Interviewer: The starting design is a nanobody against a ParE-like toxin from a bacterial type II toxin-antitoxin system.

Target: MTKVTHVTQTPSFKKAVKKLHKNQKSDLDKAVKELIKNPLLGEPKKGDLAFMRVYKFKMIKQLTLLGYCYEDDAVVLELLTFGSHENFYRDAKKLL

Nanobody: QVQLQESGGGLVQPGGSLRLSCAASGFTIINAFVYWVRQAPGEGREWVSVINMQGNQMIYADSVKGRFTIARDNVKNTLYLLMDSLKSDDTAVYYCAALVYTPGEFTLKDHWGQGTQVTVSS

Modelled complex:
Amino acid sequence: MTKVTHVTQTPSFKKAVKKLHKNQKSDLDKAVKELIKNPLLGEPKKGDLAFMRVYKFKMIKQLTLLGYCYEDDAVVLELLTFGSHENFYRDAKKLL
Amino acid sequence: QVQLQESGGGLVQPGGSLRLSCAASGFTIINAFVYWVRQAPGEGREWVSVINMQGNQMIYADSVKGRFTIARDNVKNTLYLLMDSLKSDDTAVYYCAALVYTPGEFTLKDHWGQGTQVTVSS
Repeated sequence: MTKVTHVTQTPSFKKAVKKLHKNQKSDLDKAVKELIKNPLLGEPKKGDLAFMRVYKFKMIKQLTLLGYCYEDDAVVLELLTFGSHENFYRDAKKLL
Repeated sequence: QVQLQESGGGLVQPGGSLRLSCAASGFTIINAFVYWVRQAPGEGREWVSVINMQGNQMIYADSVKGRFTIARDNVKNTLYLLMDSLKSDDTAVYYCAALVYTPGEFTLKDHWGQGTQVTVSS
């Protein structure tokens, strides 16, 4: 029940990853592994963005938001997008 | 390359015991969900047991609970299934499997061993 067995990525997430350097990808790996272990770590959002949770982490000492979908009884973790605060919410709204 | 190699299967009498081993290479077992699945002749695959990445949560199918024990040895990078009080219904090919995290790709990938035969016959 707390076990993620599938991880999917949106085109937005894949595009954002292509811009990262190796050290940034390493920090993102750490964040994703934590969510695989416990997908409820991110804060659930409300309103227009109620479909997602947001997990905060440091990417090369910069606060970064990682948006993802996870339903309590699901085994799928869907990675939506990540970025700095304002860029993140602009990009997340485009997923609608 | 990720590889999983099972051993320890064989022929055993009802009420007997076996220990299955699964040697893992190409990844560290603590970075994966590792589990056992079995398939009896002419049937679908049946999930048997799983141990989480942290090694502190072990879950069993109802059909084997109390008789089977999943364990791992992080030093030997090996997963075990200790089977006690074996019944004819436990006759199957037993597969070791792992969901392994792939760095830089942000995904889990499923890998399977070739299986080891367990036959419980009176």

How does it sit?

Designer: It binds through CDR3 in the model. Nanobody Y101 hydrogen-bonds to target D29 and lies along that helix, while F106 reaches between helices. L99 and L108 meet the target's N-terminal stretch, and the backbones of G104 and E105 hydrogen-bond to target D29 and Q9, respectively. Numbering is sequential along each chain, with no antibody scheme. All structures and outcomes here are predicted rather than measured. Each design is compared with the best so far, the template.

Interviewer: What does the nanobody substitution Y101K do?

Designer: It removes a tyrosine resting against target D29, V32, K33 and I36. Predicted affinity decreases sharply, and no reliable pose emerges. Lysine might pair with D29, but it probably cannot cover the nonpolar V32 and I36 as a ring does, and it brings positive charge toward K33.

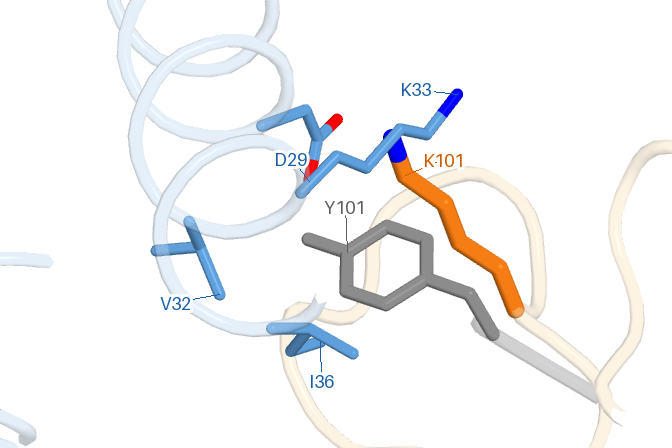
Y101K laid onto the earlier pose, with the old side chain gray, the new one orange, and target D29, V32, K33 and I36 blue. Here and below, any dashes link polar atoms that lie close in one sampled model; the description keeps to bonds found in a majority of the models.

Interviewer: And F106I?

Designer: F106 nestles among target F13, V17, K25, L28 and D29. This design is expected to be a much weaker binder, and its placement is uncertain. Isoleucine is still hydrophobic, but it is shorter and branches near the backbone, so it may not reach into this pocket.

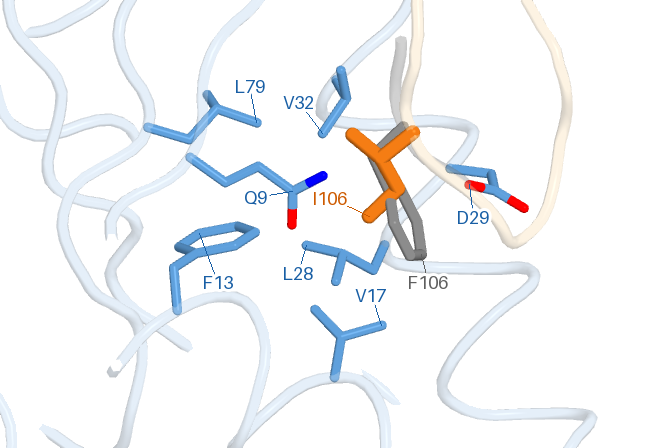
F106I with surrounding target residues, including F13, V17 and L28.

Interviewer: What about I29L, in CDR1?

Designer: Nanobody I29 has no consistent contact with the target. Predicted affinity is essentially unchanged, so the template stays. Leucine makes no lasting contact either. Elsewhere, nanobody F33 meets target T2 and F106 meets V32, without evident benefit.

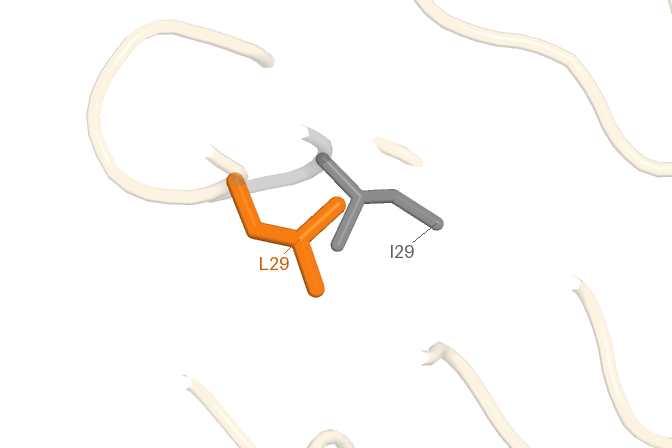
I29L, with no target residue close enough to draw.

Interviewer: How does L108K fare?

Designer: L108 sits against target V4, T5, V7 and I36. There is a large decrease in predicted affinity, with no dependable pose. The likely cause is the cost of burying a charge against a mostly nonpolar patch.

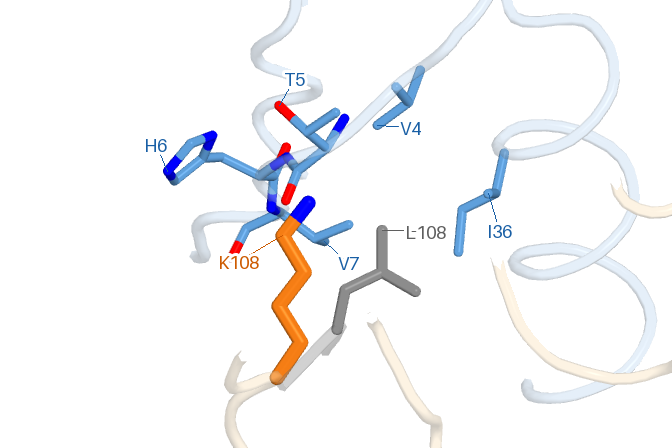
L108K laid onto the earlier pose, beside target V4, T5, H6, V7 and I36.

Interviewer: What happens with F33E?

Designer: F33, in CDR1, only grazes target V4. Predicted affinity increases, and this design becomes the template. E33 forms a salt bridge with target K3, so an underused ring has plausibly given way to a useful charge pair. Nanobody N31 also gains a hydrogen bond to target K33, and L108 contacts target H6.

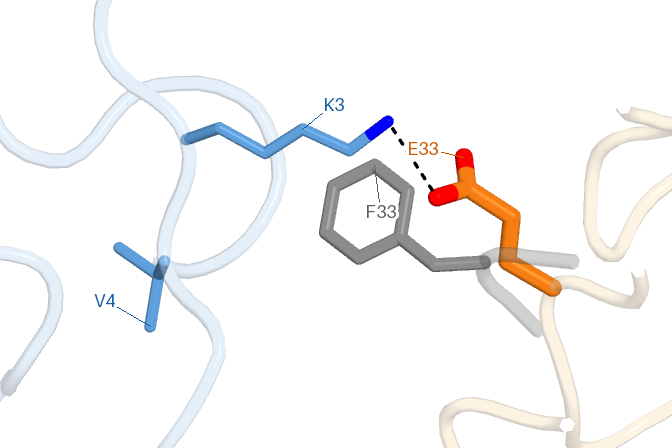
F33E with target K3 and V4.

Interviewer: And T107Y together with L108T?

Designer: T107 brushes target V7 and Q9, while L108 covers V4 through V7 and I36 and shares a backbone hydrogen bond with V7. The pair is expected to give a far weaker binder. No trustworthy pose results. The smaller, more polar threonine may cover leucine's patch poorly, though the tyrosine could also contribute.

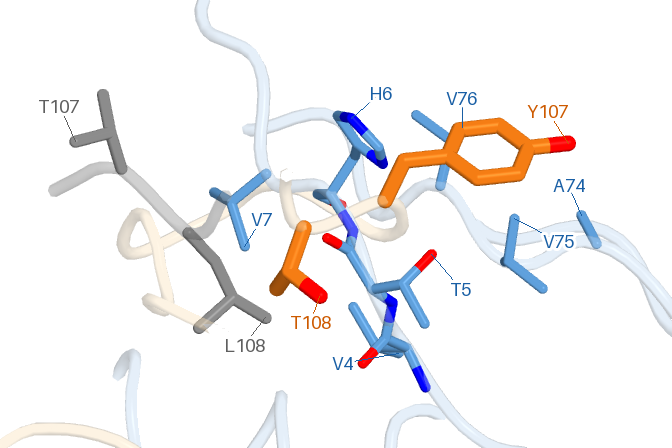
L108T and T107Y laid onto the earlier pose, near target V4 to V7 and A74 to V76.

Interviewer: What about T107E alone?

Designer: This replaces the same threonine at the edge of target V7 and Q9. Predicted affinity holds about level, and the template keeps T107. Glutamate only skims V7, suggesting that this side chain contributes little.

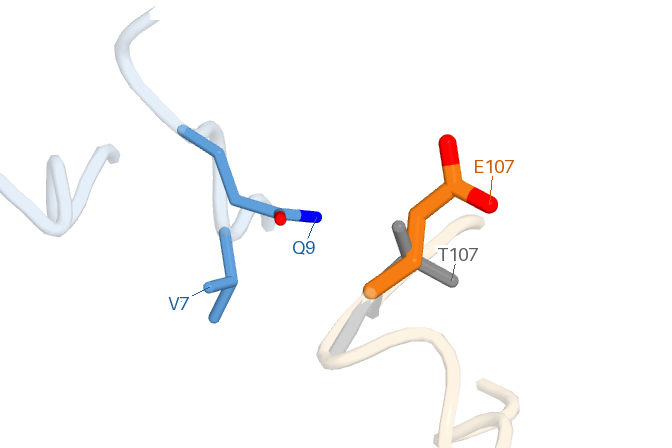
T107E with target V7 and Q9.

Interviewer: What comes of Y101R with G104H?

Designer: Both original residues hydrogen-bond to target D29, and Y101 also covers V32, K33 and I36. Predicted affinity decreases steeply, leaving no clear binding arrangement. Arginine may share lysine's difficulty at 101, or histidine may crowd the loop at 104. This design cannot separate the two.

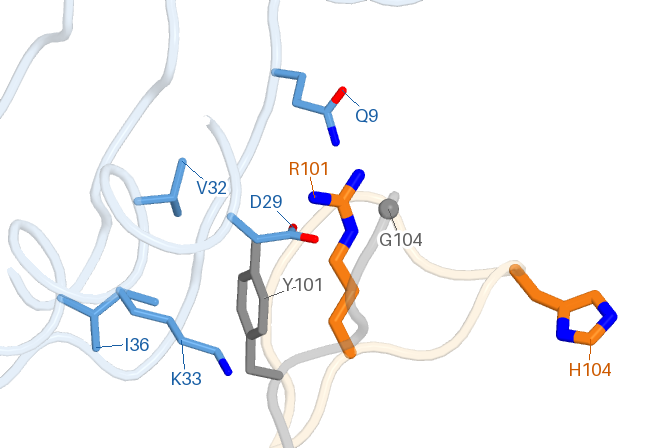
Y101R and G104H laid onto the earlier pose, with target Q9, D29, V32, K33 and I36.

Interviewer: And L108F?

Designer: Leucine occupies the patch between the target's N-terminal stretch and I36. With phenylalanine, the nanobody is expected to be a much weaker binder. The ring still touches target V4, T5, V7 and I36, but the H6 contact and backbone bond to V7 disappear. Nanobody Y101 loses its packing against D29, and F106 loses contact with Q9 and K25. New contacts elsewhere, such as nanobody M53 with target I36, do not compensate. The extra bulk probably displaces the loop.

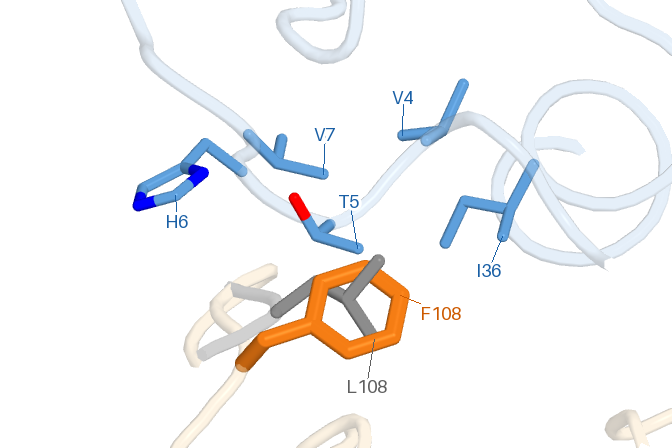
L108F with target V4, T5, H6, V7 and I36.

Interviewer: What does Q54D do in CDR2?

Designer: Q54 makes only glancing contact with target K37. This design is expected to be a stronger binder and becomes the template, carrying E33 along. D54 forms a salt bridge with K37, the likely source of the gain. Nanobody E33 and Y35 also pick up target T2 and M1, respectively, while L108 loses H6.

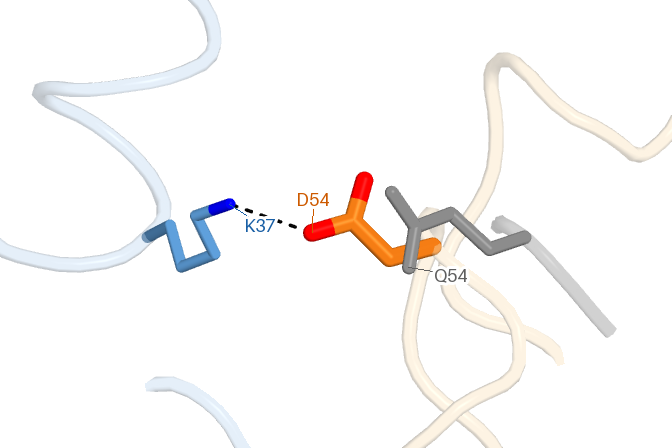
Q54D with target K37.

Interviewer: How about N31D plus F106Y?

Designer: N31 hydrogen-bonds to target K33, and F106 fills its pocket while its backbone bonds to Q9. Predicted affinity is about the same, so neither substitution is kept. D31 makes a salt bridge with K33. Y106 retains F13, V17, L28 and D29 but loses K25 and the Q9 bond. Both changes could be neutral, or their effects could cancel.

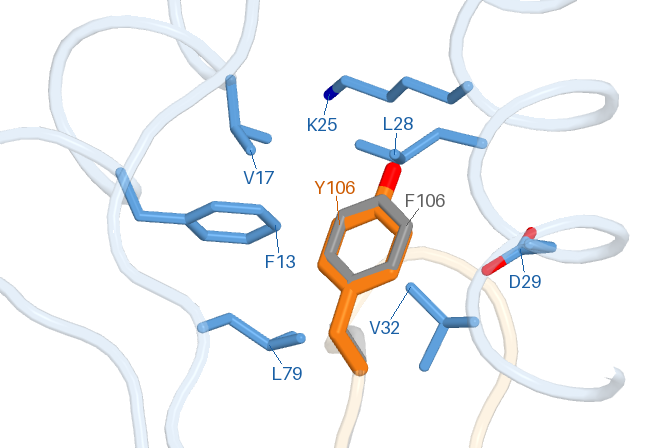
F106Y with target residues including F13, V17, L28 and D29.

Interviewer: And I59Y?

Designer: I59, in CDR2, scarcely reaches target M1. There is no appreciable change in predicted affinity, and the template stands. Tyrosine is just as peripheral, while nanobody E33 and Y35 lose their contacts with M1. The larger side chain apparently finds nothing more to hold.

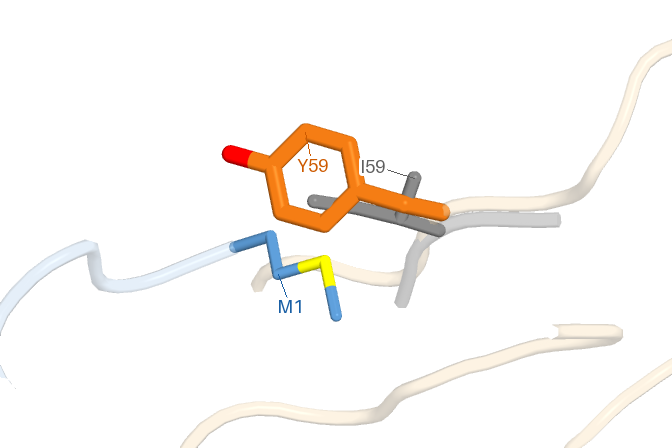
I59Y with target M1.

Interviewer: What about F106M?

Designer: The phenylalanine contacts target F13, V17, K25, L28 and D29, with a backbone bond to Q9. Predicted affinity stays roughly where it is, and F106 remains. Methionine keeps just F13, V17 and L28, which suggests that this hydrophobic core matters most. Like tyrosine, it may have the reach that isoleucine lacks.

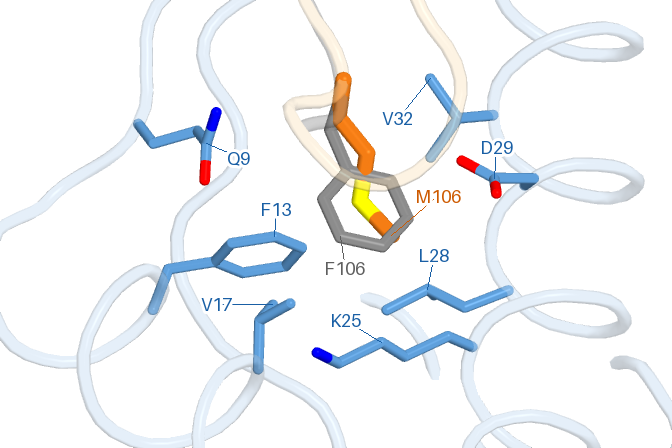
F106M with target residues including F13, V17 and L28.

Interviewer: What follows from D54K?

Designer: It reverses the charge of the aspartate paired with target K37. Predicted affinity decreases, so D54 stays. The new lysine lies close to K37, where repulsion probably replaces attraction, despite a new hydrogen bond from nanobody E33 to target T2. At this position, negative ranks above neutral and above positive.

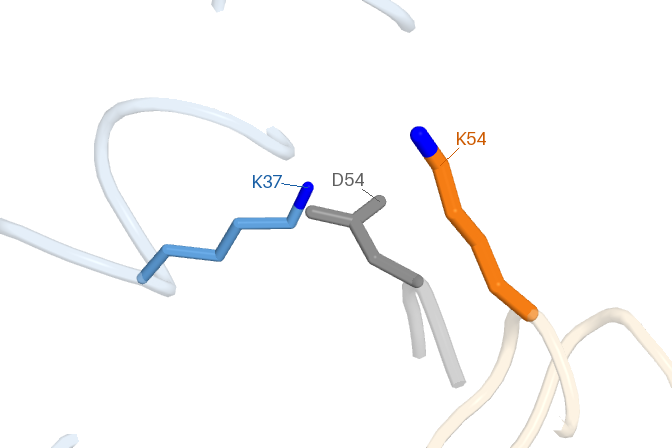
D54K with target K37.

Interviewer: And E105S with D110Y?

Designer: E105 bonds to target Q9 through its backbone, while D110 has no regular partner on the target. Predicted affinity increases, and both substitutions join the template. S105 keeps the Q9 bond and Y110 settles against target T5, although F106 loses its Q9 bond and K25 contact. The added packing may help, as may removing negative charge from CDR3, but neither substitution can be credited alone.

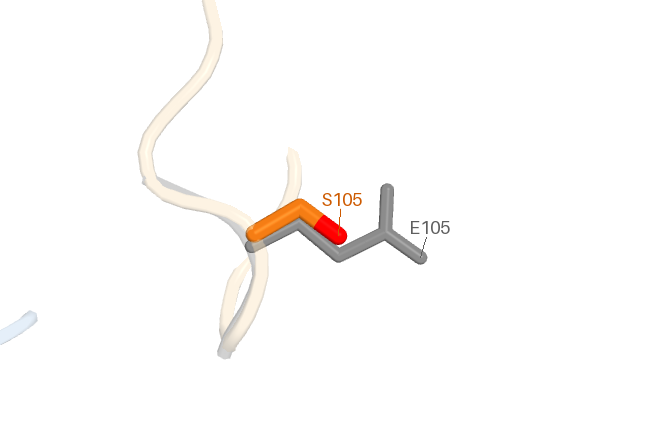
E105S, with no target residue close enough to draw.

Interviewer: How does E33S with I59V fare?

Designer: In this template, nanobody E33 lies against target M1 and hydrogen-bonds to the backbone of T2, while I59 just brushes M1. The design is expected to be a far weaker binder. S33 has no stable contact, though V59 now rests on M1 and D54 packs against K37. Serine may be too short to hold the target's N-terminus, but an effect of valine cannot be excluded.

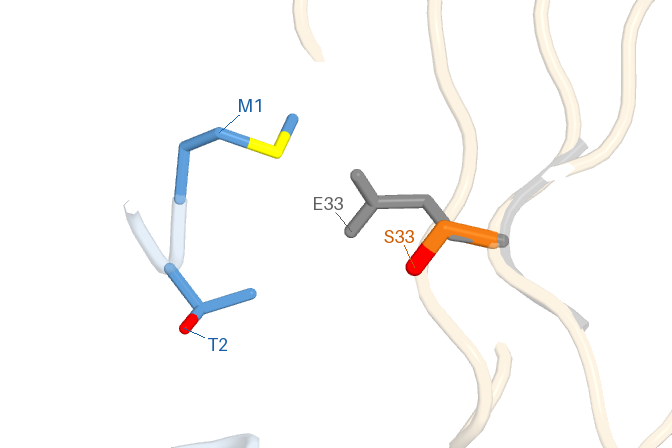
E33S with target M1 and T2.

Interviewer: What does G104R do?

Designer: G104 hydrogen-bonds through its backbone to target D29. Predicted affinity decreases greatly, so glycine stays. Arginine preserves that bond and adds contacts with target K22 and K25, while F106 gains V32, so lost contacts do not explain the result. The nearby lysines may repel arginine, or the loop may need glycine's backbone freedom.

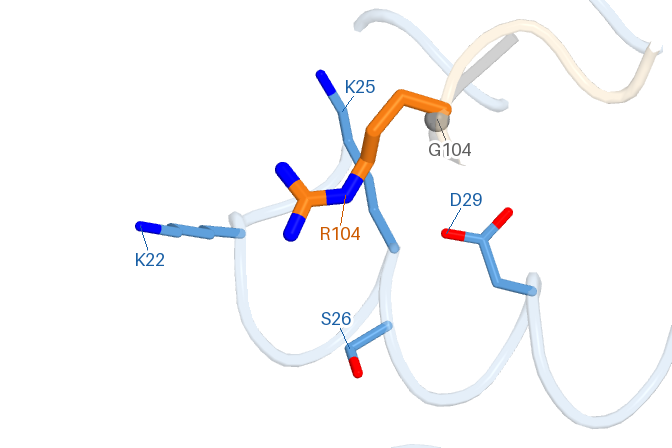
G104R with target K22, K25, S26 and D29.

Interviewer: Which design comes out best overall?

Designer: The one carrying F33E, Q54D, E105S and D110Y. It is expected to be a much stronger binder than the start, and its interface is predicted with confidence.

Its sequence: QVQLQESGGGLVQPGGSLRLSCAASGFTIINAEVYWVRQAPGEGREWVSVINMDGNQMIYADSVKGRFTIARDNVKNTLYLLMDSLKSDDTAVYYCAALVYTPGSFTLKYHWGQGTQVTVSS

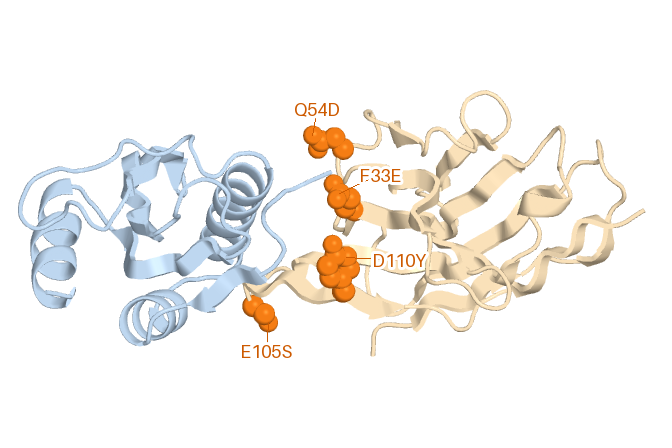
The whole final complex, with the target pale blue, the nanobody pale orange, and side chains that differ from the start as orange spheres.

Interviewer: So what does this target want from a binder?

Designer: The predictions favor a hydrophobic CDR3 core at positions 101, 106 and 108. That means tyrosine at 101 along the target helix from D29 to I36, and leucine at 108 against V4, V7 and I36. Position 106 needs a side chain that reaches target F13, V17 and L28. Phenylalanine or methionine serves, as does tyrosine alongside N31D.

Around that core, they favor glutamate at 33 facing the target's N-terminus, aspartate at 54 opposite K37, glycine at 104, and S105 together with Y110. They disfavor positive charge at 54, 101, 104 or 108, isoleucine at 106, and a bulky phenylalanine at 108.